# A nanobody against an Arcobacter thioredoxin family protein

The nanobody covers three neighbouring pieces of a thioredoxin family protein from Arcobacter sp.: the side of a helix, a proline-containing loop that runs into a short helix, and a loop leading into a strand. Exposed hydrophobic side chains sit among acidic ones across this surface. All structures and binding outcomes here are computed, and none comes from an experiment.

Target sequence: MIKNLLLISLFISNLYSQNISWYSNYDKALILAQNEKKNLFVLLVDEKEESKKLLANLYKKKEFVNLLNKRFISILININYKISYPIELYYTTRFPTIFIVDSKLELVLKEPIYNINSLEELKLF

Starting nanobody: QVQLVESGGGLVQAEGSLRLSCLVSGDIFFFSLWGWYRQAPGKQREFVARIGQGRRIRYADSVRGRFTISKDNSKKTLYLQMGSLQPEDTAVYYCRLTSYFMYWGQGTQVTVSS

Predicted complex (target, then binder):
């Protein structure tokens, strides 16, 4: 009884939650972005507080979640894990770092973003 | 400064083979991603293949199994061995080097006749 109510509650919570659709497999995400003709939102994080704060801030505003899910294929790379990705394209010594990427050419479209304060930084892409 | 010069293009019959070379001159940053791209007439430039640190290789689906990318660090040369060529492979092929800066070559024409 209690276990079933908890499972139903978790299921209902997931239905009403709006989460960013994060991919961790770079190659699959790239292919998907190419097929859907979307740009990549590449987020590199470590396990330190600035990275946690950026992630939390992305979830605070529905409009960020909606924009990322509509306009981008979003990739989350935690540098503490052994995730295969082209480090040469996304080289950084600061974390968190965001790269906005043309998926067709794997071309970084603007300077790396270290903080995200408004949607205007993303809407042009 | 870094310069990239492609060579090895030309006219070839369908099912034929070509080997493209890209000679890189100048000082190359240690972390470099080497790649081939192509642009067919009236189309946008598209990815073909890349080779990164530790020989991490990726191919476009359209060329997987037919093309082989490789590099020779001592000769500063990137290669693309192209086999089983088809008319849709007709394009200008460009070498790209990505490191601190991004560099493009001038391109080499590949034409595949049916």

Numbering is sequential along each chain and follows no antibody scheme. Target residues are labelled as such, and all others belong to the binder. Each variant is built on and compared with the template, meaning the best design so far.

## CDR2 and the target helix

R58L+Y100K replaces a CDR2 arginine that grazes target D27, L30, I31 and Q34, and a CDR3 tyrosine with no lasting contact. The predicted result for binding is a gain over the starting design, and the variant becomes the template. L58 packs against target D27 and I31, while K100 finds no steady partner. R50 gains a salt bridge to target D27, though F31 leaves target Y91 and R96 loses a hydrogen bond to the backbone of target E106. Leucine plausibly suits the helix's hydrophobic face, but the two swaps are not tested separately.

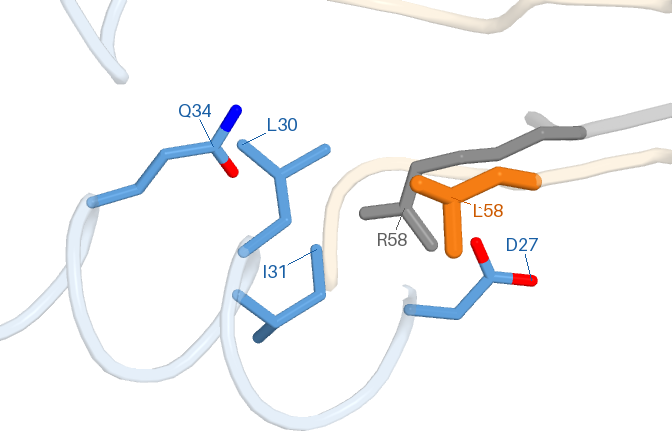
R58L beside target D27, L30, I31 and Q34, with the old side chain gray, the new one orange and target residues blue. Throughout, dashed lines are the polar contacts of just the one model drawn; the text counts only contacts that most of the models share.

## The three CDRs across the target's loops

S32Y+R56N+M102P touches every CDR. S32 brushes target E88, R56 hydrogen-bonds to target S84 and lies against target Y85, and M102 rests on target L107. Predicted affinity stands above the template's, and all three swaps carry forward. Y32 and N56 make only light contacts, and P102 keeps target L107. L33 shifts its packing from target E88 to P86, and W104 meets target L105, while R50 and T98 lose some packing. Proline may stiffen CDR3 without sacrificing a hydrophobic contact, although no single swap can be credited.

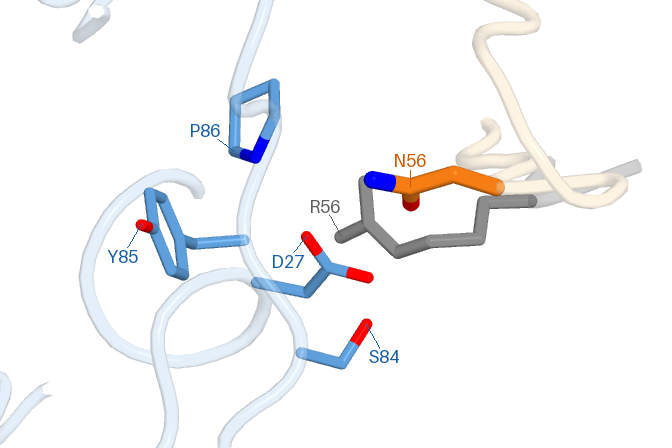
R56N beside target D27, S84, Y85 and P86.

L33I+S99T+P102E alters the CDR1 leucine lying on target P86 and L89, a CDR3 serine skimming target E88 and L89, and the proline on target L107. Predicted affinity class: severely compromised. The template stays, and the variant has no reliable binding geometry. Reshaping position 33 or placing a charge beside a target leucine could each be responsible.

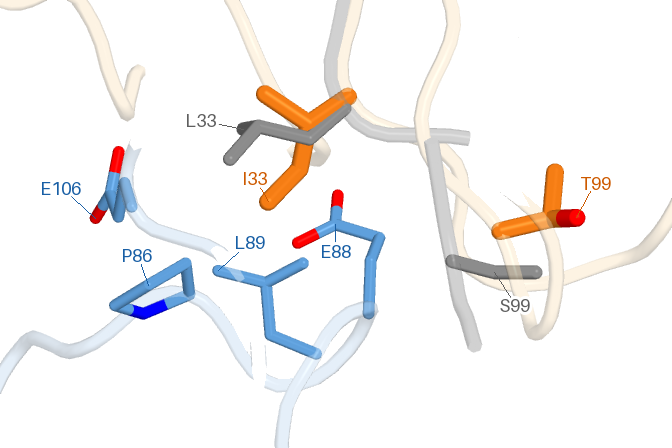
L33I and S99T overlaid on the template's pose, with target P86, E88, L89 and E106.

L33V+I57V shortens that same leucine, along with a CDR2 isoleucine that just reaches target D27. The prediction flags it as probably far looser than the template, and it is dropped. No dependable placement emerges. Valine may be too short to span target P86 and L89, though I57V could contribute.

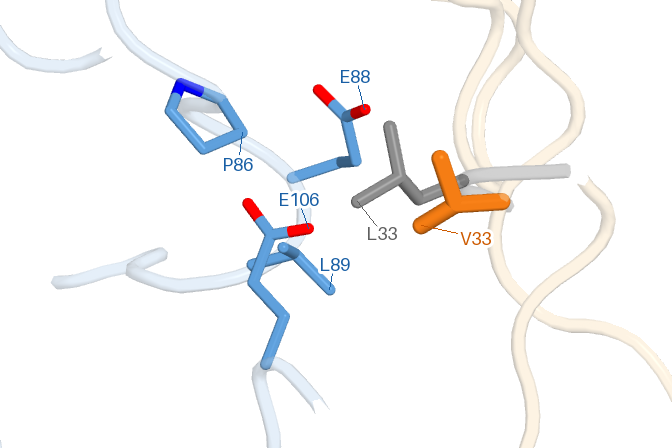
L33V beside target P86, E88, L89 and E106.

F31H+S99T changes a CDR1 phenylalanine that grazes target E88 and the serine near target E88 and L89. Computed binding shows a gain, making this the new template. H31 and T99 touch the same residues just as lightly, but L33 adds packing on target E88. The benefit may therefore be indirect, through better seating of the loops. S99T is evidently tolerable here, which points to L33I or P102E in the earlier loss.

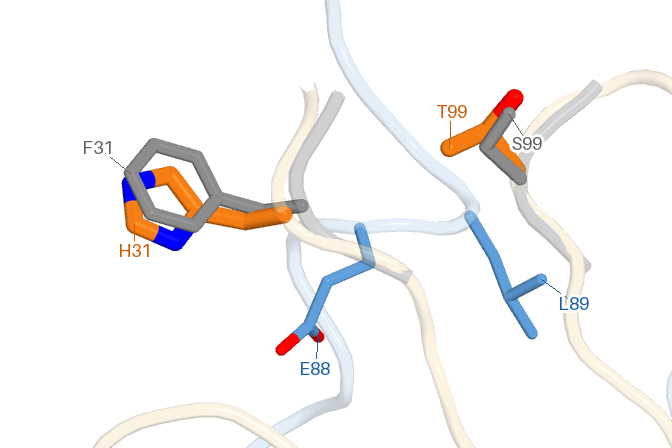
F31H and S99T beside target E88 and L89.

## CDR1 and CDR2 around target P86

L33I+G52L changes the leucine now covering target P86, E88 and L89, and a CDR2 glycine that lightly meets target E88. Modelled affinity stands below the template's, so neither swap is kept. I33 holds only target L89, while L52 takes over target P86. F47 and R96 gain packing, but two hydrogen bonds disappear: Q53's backbone to target E88, and N56 to the backbone of target Y85. The new shapes probably nudge CDR2 away from these partners.

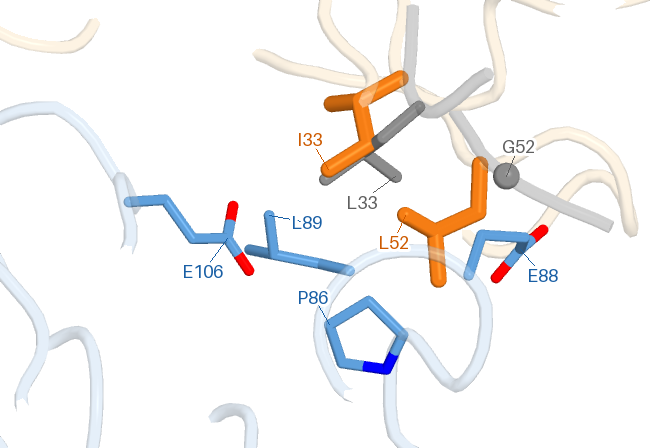
L33I and G52L beside target P86, E88, L89 and E106.

L33I+G52L+Q53G repeats that pair and also removes the CDR2 glutamine that packs against target E88 and bonds to it through the backbone. The predicted affinity class is severely compromised, and the template is retained. L52 sits on target P86, but I33 only skims the surface and G53 has no stable contact. N56 loses its hydrogen bond, and K100 loses the salt bridge to target E111 that it makes in the template. Since Q53G is the only addition, the glutamine appears to help in this background.

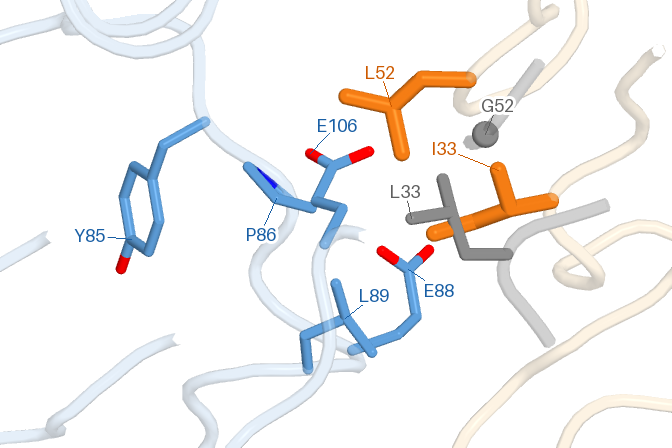
L33I and G52L beside target Y85, P86, E88, L89 and E106.

L33I+Q53G changes two side chains that both rest on target E88, leaving G52 alone. It is flagged as probably much looser in the model and is set aside. I33 packs only on target L89, and G53 keeps the backbone bond to target E88 without the packing. The N56 and K100 links are again lost. Thinner coverage of target P86 and E88 is a likely cause.

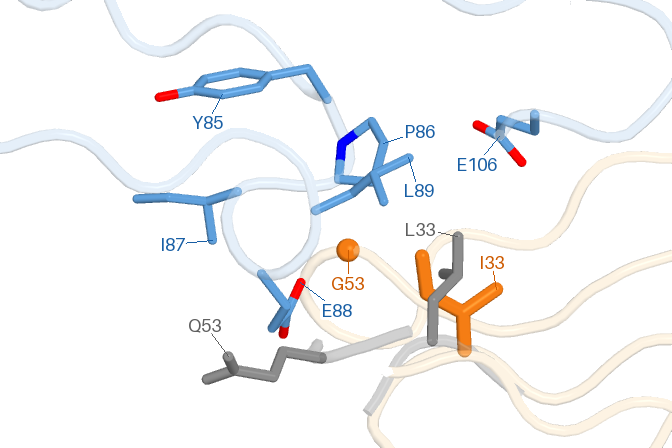
L33I and Q53G beside target Y85 to L89 and E106.

G52L+F101D replaces the glycine near target E88 and a CDR3 phenylalanine without a steady target partner. For binding, the computed result is a large loss, and the template stands. The variant cannot be placed with confidence. Bulk at position 52 may crowd the interface, and F101 may support CDR3 internally in a way aspartate cannot.

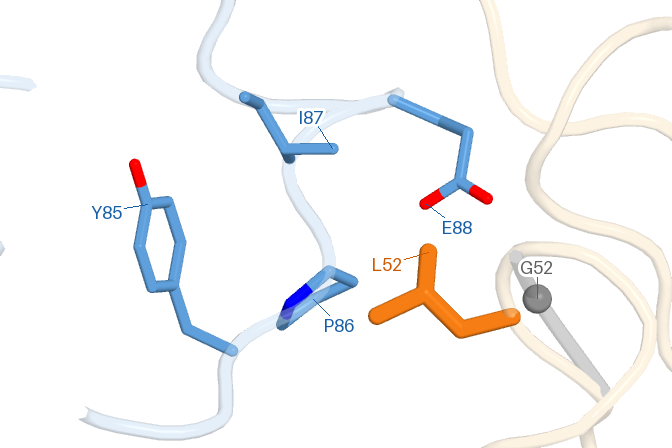
G52L overlaid on the template's pose, with target Y85, P86, I87 and E88.

L33N+G52S+L58I alters the leucine over target P86, E88 and L89, the nearby glycine, and the leucine on target D27, L30 and I31. Expected affinity falls far below the template's, and nothing carries forward. There is no trustworthy complex to inspect. Polar asparagine seems a poor match for the target's proline and leucine, but the other swaps may share the blame.

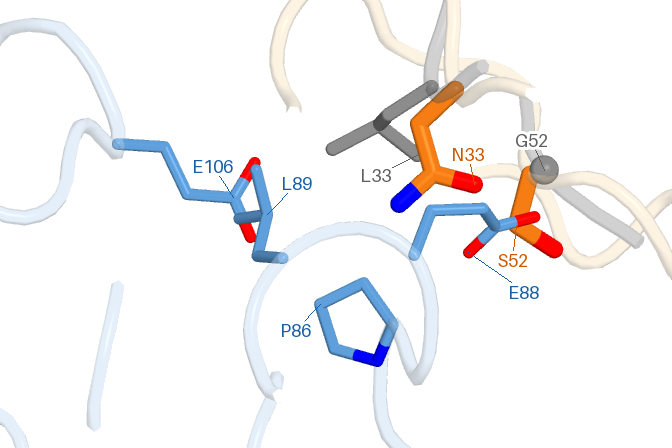
L33N and G52S overlaid on the template's pose, with target P86, E88, L89 and E106.

G52L+Q53G changes the adjacent CDR2 residues at target E88 while preserving L33. Modelled affinity class: compromised, so the template remains. L52 packs on target P86 and L89, and G53 only brushes target E88. L33 loses all three packing contacts, suggesting that the two leucines compete for one patch. Even so, the loss is milder than with L33I added, which favors leucine at position 33.

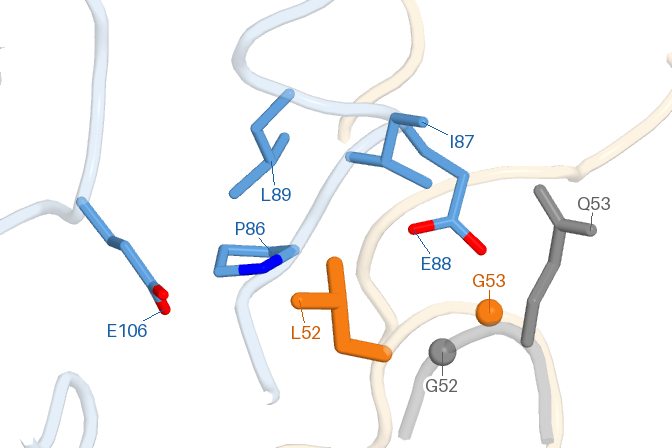
G52L and Q53G beside target P86 to L89 and E106.

## The acidic patch and the bases of the CDRs

L33I+R50N+T98N combines the CDR1 swap with changes to R50, which forms salt bridges to target D27 and E106 and leans on target P86, and T98, which skims target E88, L89 and L107. The prediction marks it as probably far looser, and it is discarded. No convincing bound arrangement appears. Asparagine has neither the charge nor the reach to join both acids, a plausible cost on top of any from L33I.

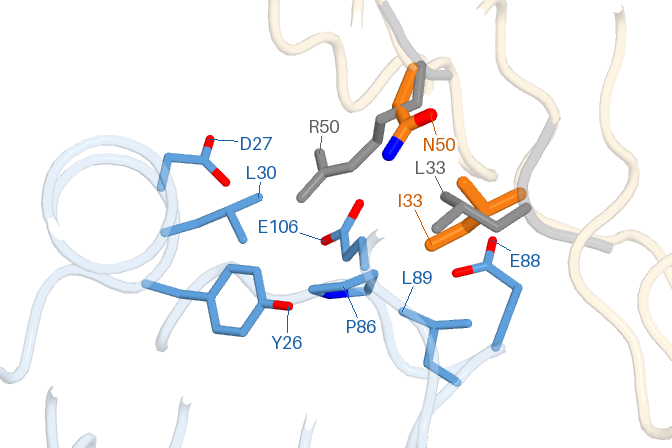
L33I and R50N overlaid on the template's pose, with target residues including D27, P86, E88, L89 and E106.

W34L+G52L swaps a CDR1 tryptophan that has no persistent target contact, plus the glycine beside target E88. Predicted binding shows a large loss, leaving the template unchanged. The variant's position on the target is uncertain. W34 may brace the nanobody beside L33, so shrinking it could compound crowding at position 52.

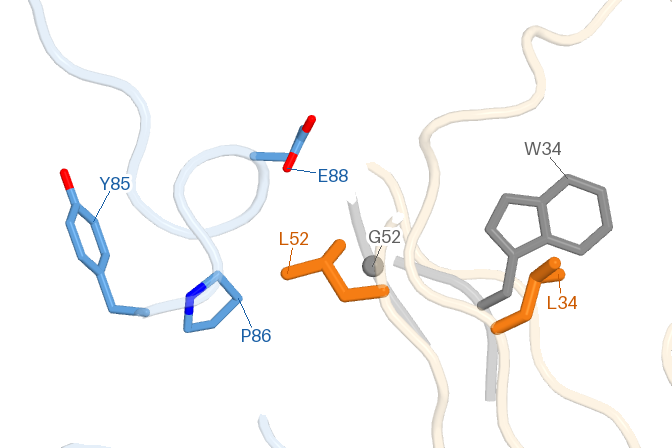
W34L and G52L with target Y85, P86 and E88.

W34L+Q53G pairs the same tryptophan swap with removal of the glutamine on target E88. Computed affinity stands far below the template's, and the pair is rejected. L34 stays clear of the target and G53 keeps its backbone bond. However, L33 lets go of target E88 and L89, and K100 of target E111. This fits a supporting role for W34, although Q53G could also contribute.

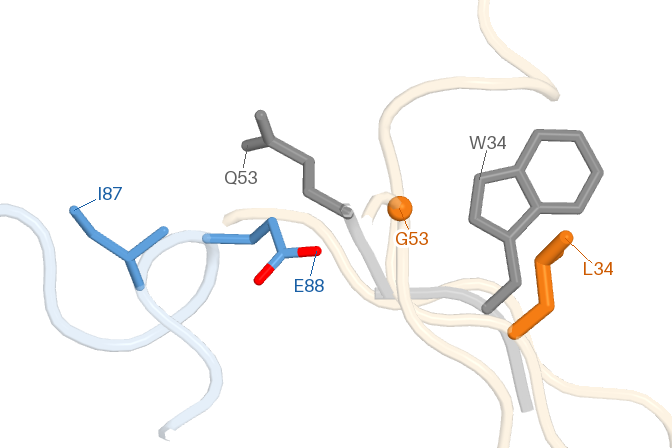
W34L and Q53G with target I87 and E88.

## The rim around target E88

G52F+T99I enlarges two residues in light contact with target E88, with T99 also near target L89. Expected affinity class: severely compromised. The template is kept. F52 lies against target Y85 and P86, while I99 remains peripheral. L33 loses target E88 and L89, and Q53 loses its backbone bond. As with leucine, a large side chain at position 52 seems to gain contacts at its neighbours' expense.

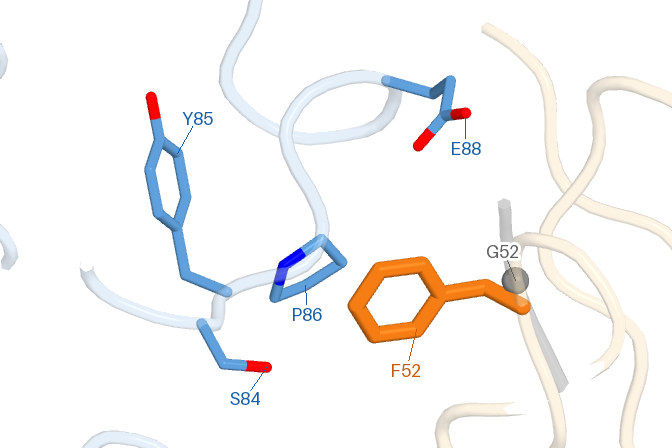
G52F beside target S84, Y85, P86 and E88.

H31V+L33I+R55G changes the histidine grazing target E88, the leucine on target P86, E88 and L89, and a CDR2 arginine with no regular partner. The model flags it as probably looser, and it is not adopted. V31 and G55 make no steady contact, and I33 merely brushes target E106. Y32, F47 and D61 gain contacts, but Q53, N56 and K100 lose their polar links. The gains apparently fail to offset a weakened centre.

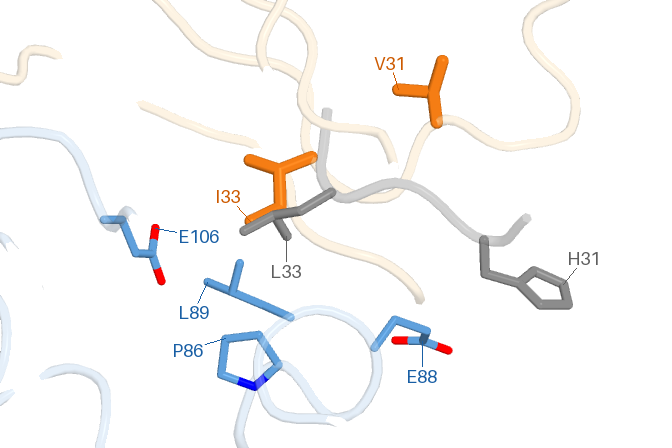
H31V and L33I with target P86, E88, L89 and E106.

H31M+I57L+Y59K replaces one CDR1 and two CDR2 residues, which lightly touch target E88, D27 and I31, respectively. The predicted effect on binding is a large loss, so the template holds. No reliable complex results, and the faint original contacts do not explain why.

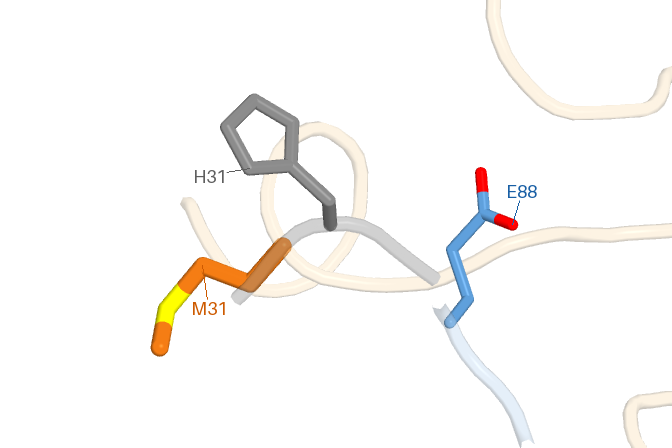
H31M overlaid on the template's pose, with target E88.

H31L+L33I stays within CDR1, changing the histidine near target E88 and the leucine across target P86, E88 and L89. Modelled affinity stands far below the template's, and both swaps are dropped. L31 still grazes target E88. I33 keeps target E88 and L89 but misses target P86, and the N56 and K100 links vanish. Isoleucine branches closer to the backbone than leucine, which may explain why it never packs firmly on that proline in these variants.

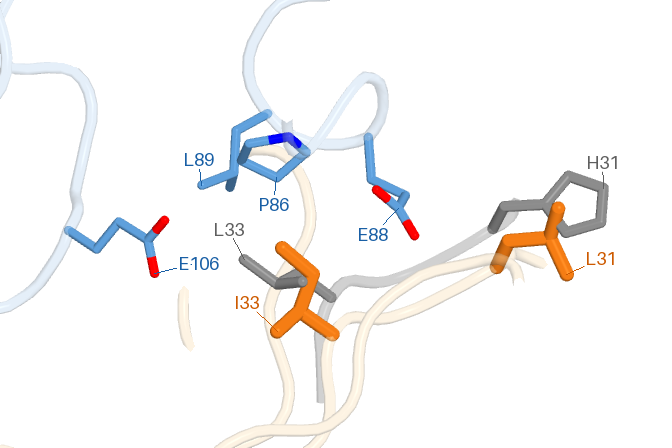
H31L and L33I with target P86, E88, L89 and E106.

## The whole interface

The best design is the template reached with F31H+S99T, carrying F31H+S32Y+R56N+R58L+S99T+Y100K+M102P in all. It is predicted to bind far better than the start, with moderate confidence in the modelled interface.

Final nanobody: QVQLVESGGGLVQAEGSLRLSCLVSGDIFFHYLWGWYRQAPGKQREFVARIGQGRNILYADSVRGRFTISKDNSKKTLYLQMGSLQPEDTAVYYCRLTTKFPYWGQGTQVTVSS

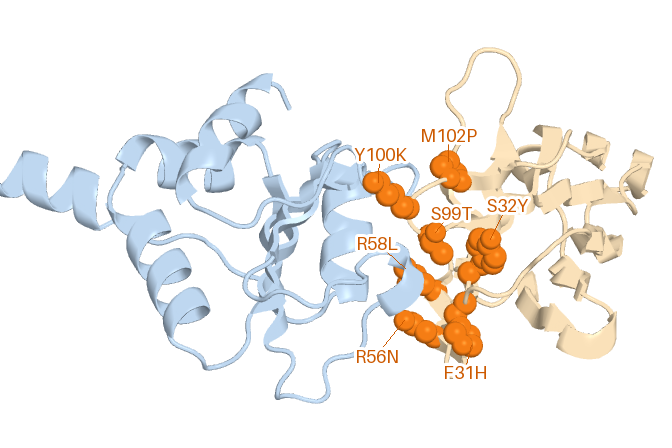
The final complex, with the target pale blue, the binder pale orange and side chains that differ from the start as orange spheres.

The predictions favor compact hydrophobic side chains on each part of the site: L33 across target P86, E88 and L89, L58 on the helix at target L30 and I31, and P102 on target L107. Framework aromatics extend this cover, with Y37 and W104 on target L105 and F47 on target Q34.

They also favor long, positive side chains facing the acids, with R50 between target D27 and E106 and K100 at target E111. Polar residues complete the fit: Q53 packs on target E88 and bonds to it through its backbone, N56 bonds to the backbone of target Y85, and Y37 and R96 bond to the backbone around target L105 and E106.

Because the swaps come in groups, individual blame remains an inference. Still, every variant that changes L33, W34, G52 or Q53 is predicted to bind less well. The predictions therefore favor keeping leucine at 33, tryptophan at 34 and glutamine at 53, and avoiding any side chain at 52 that could crowd them off the target.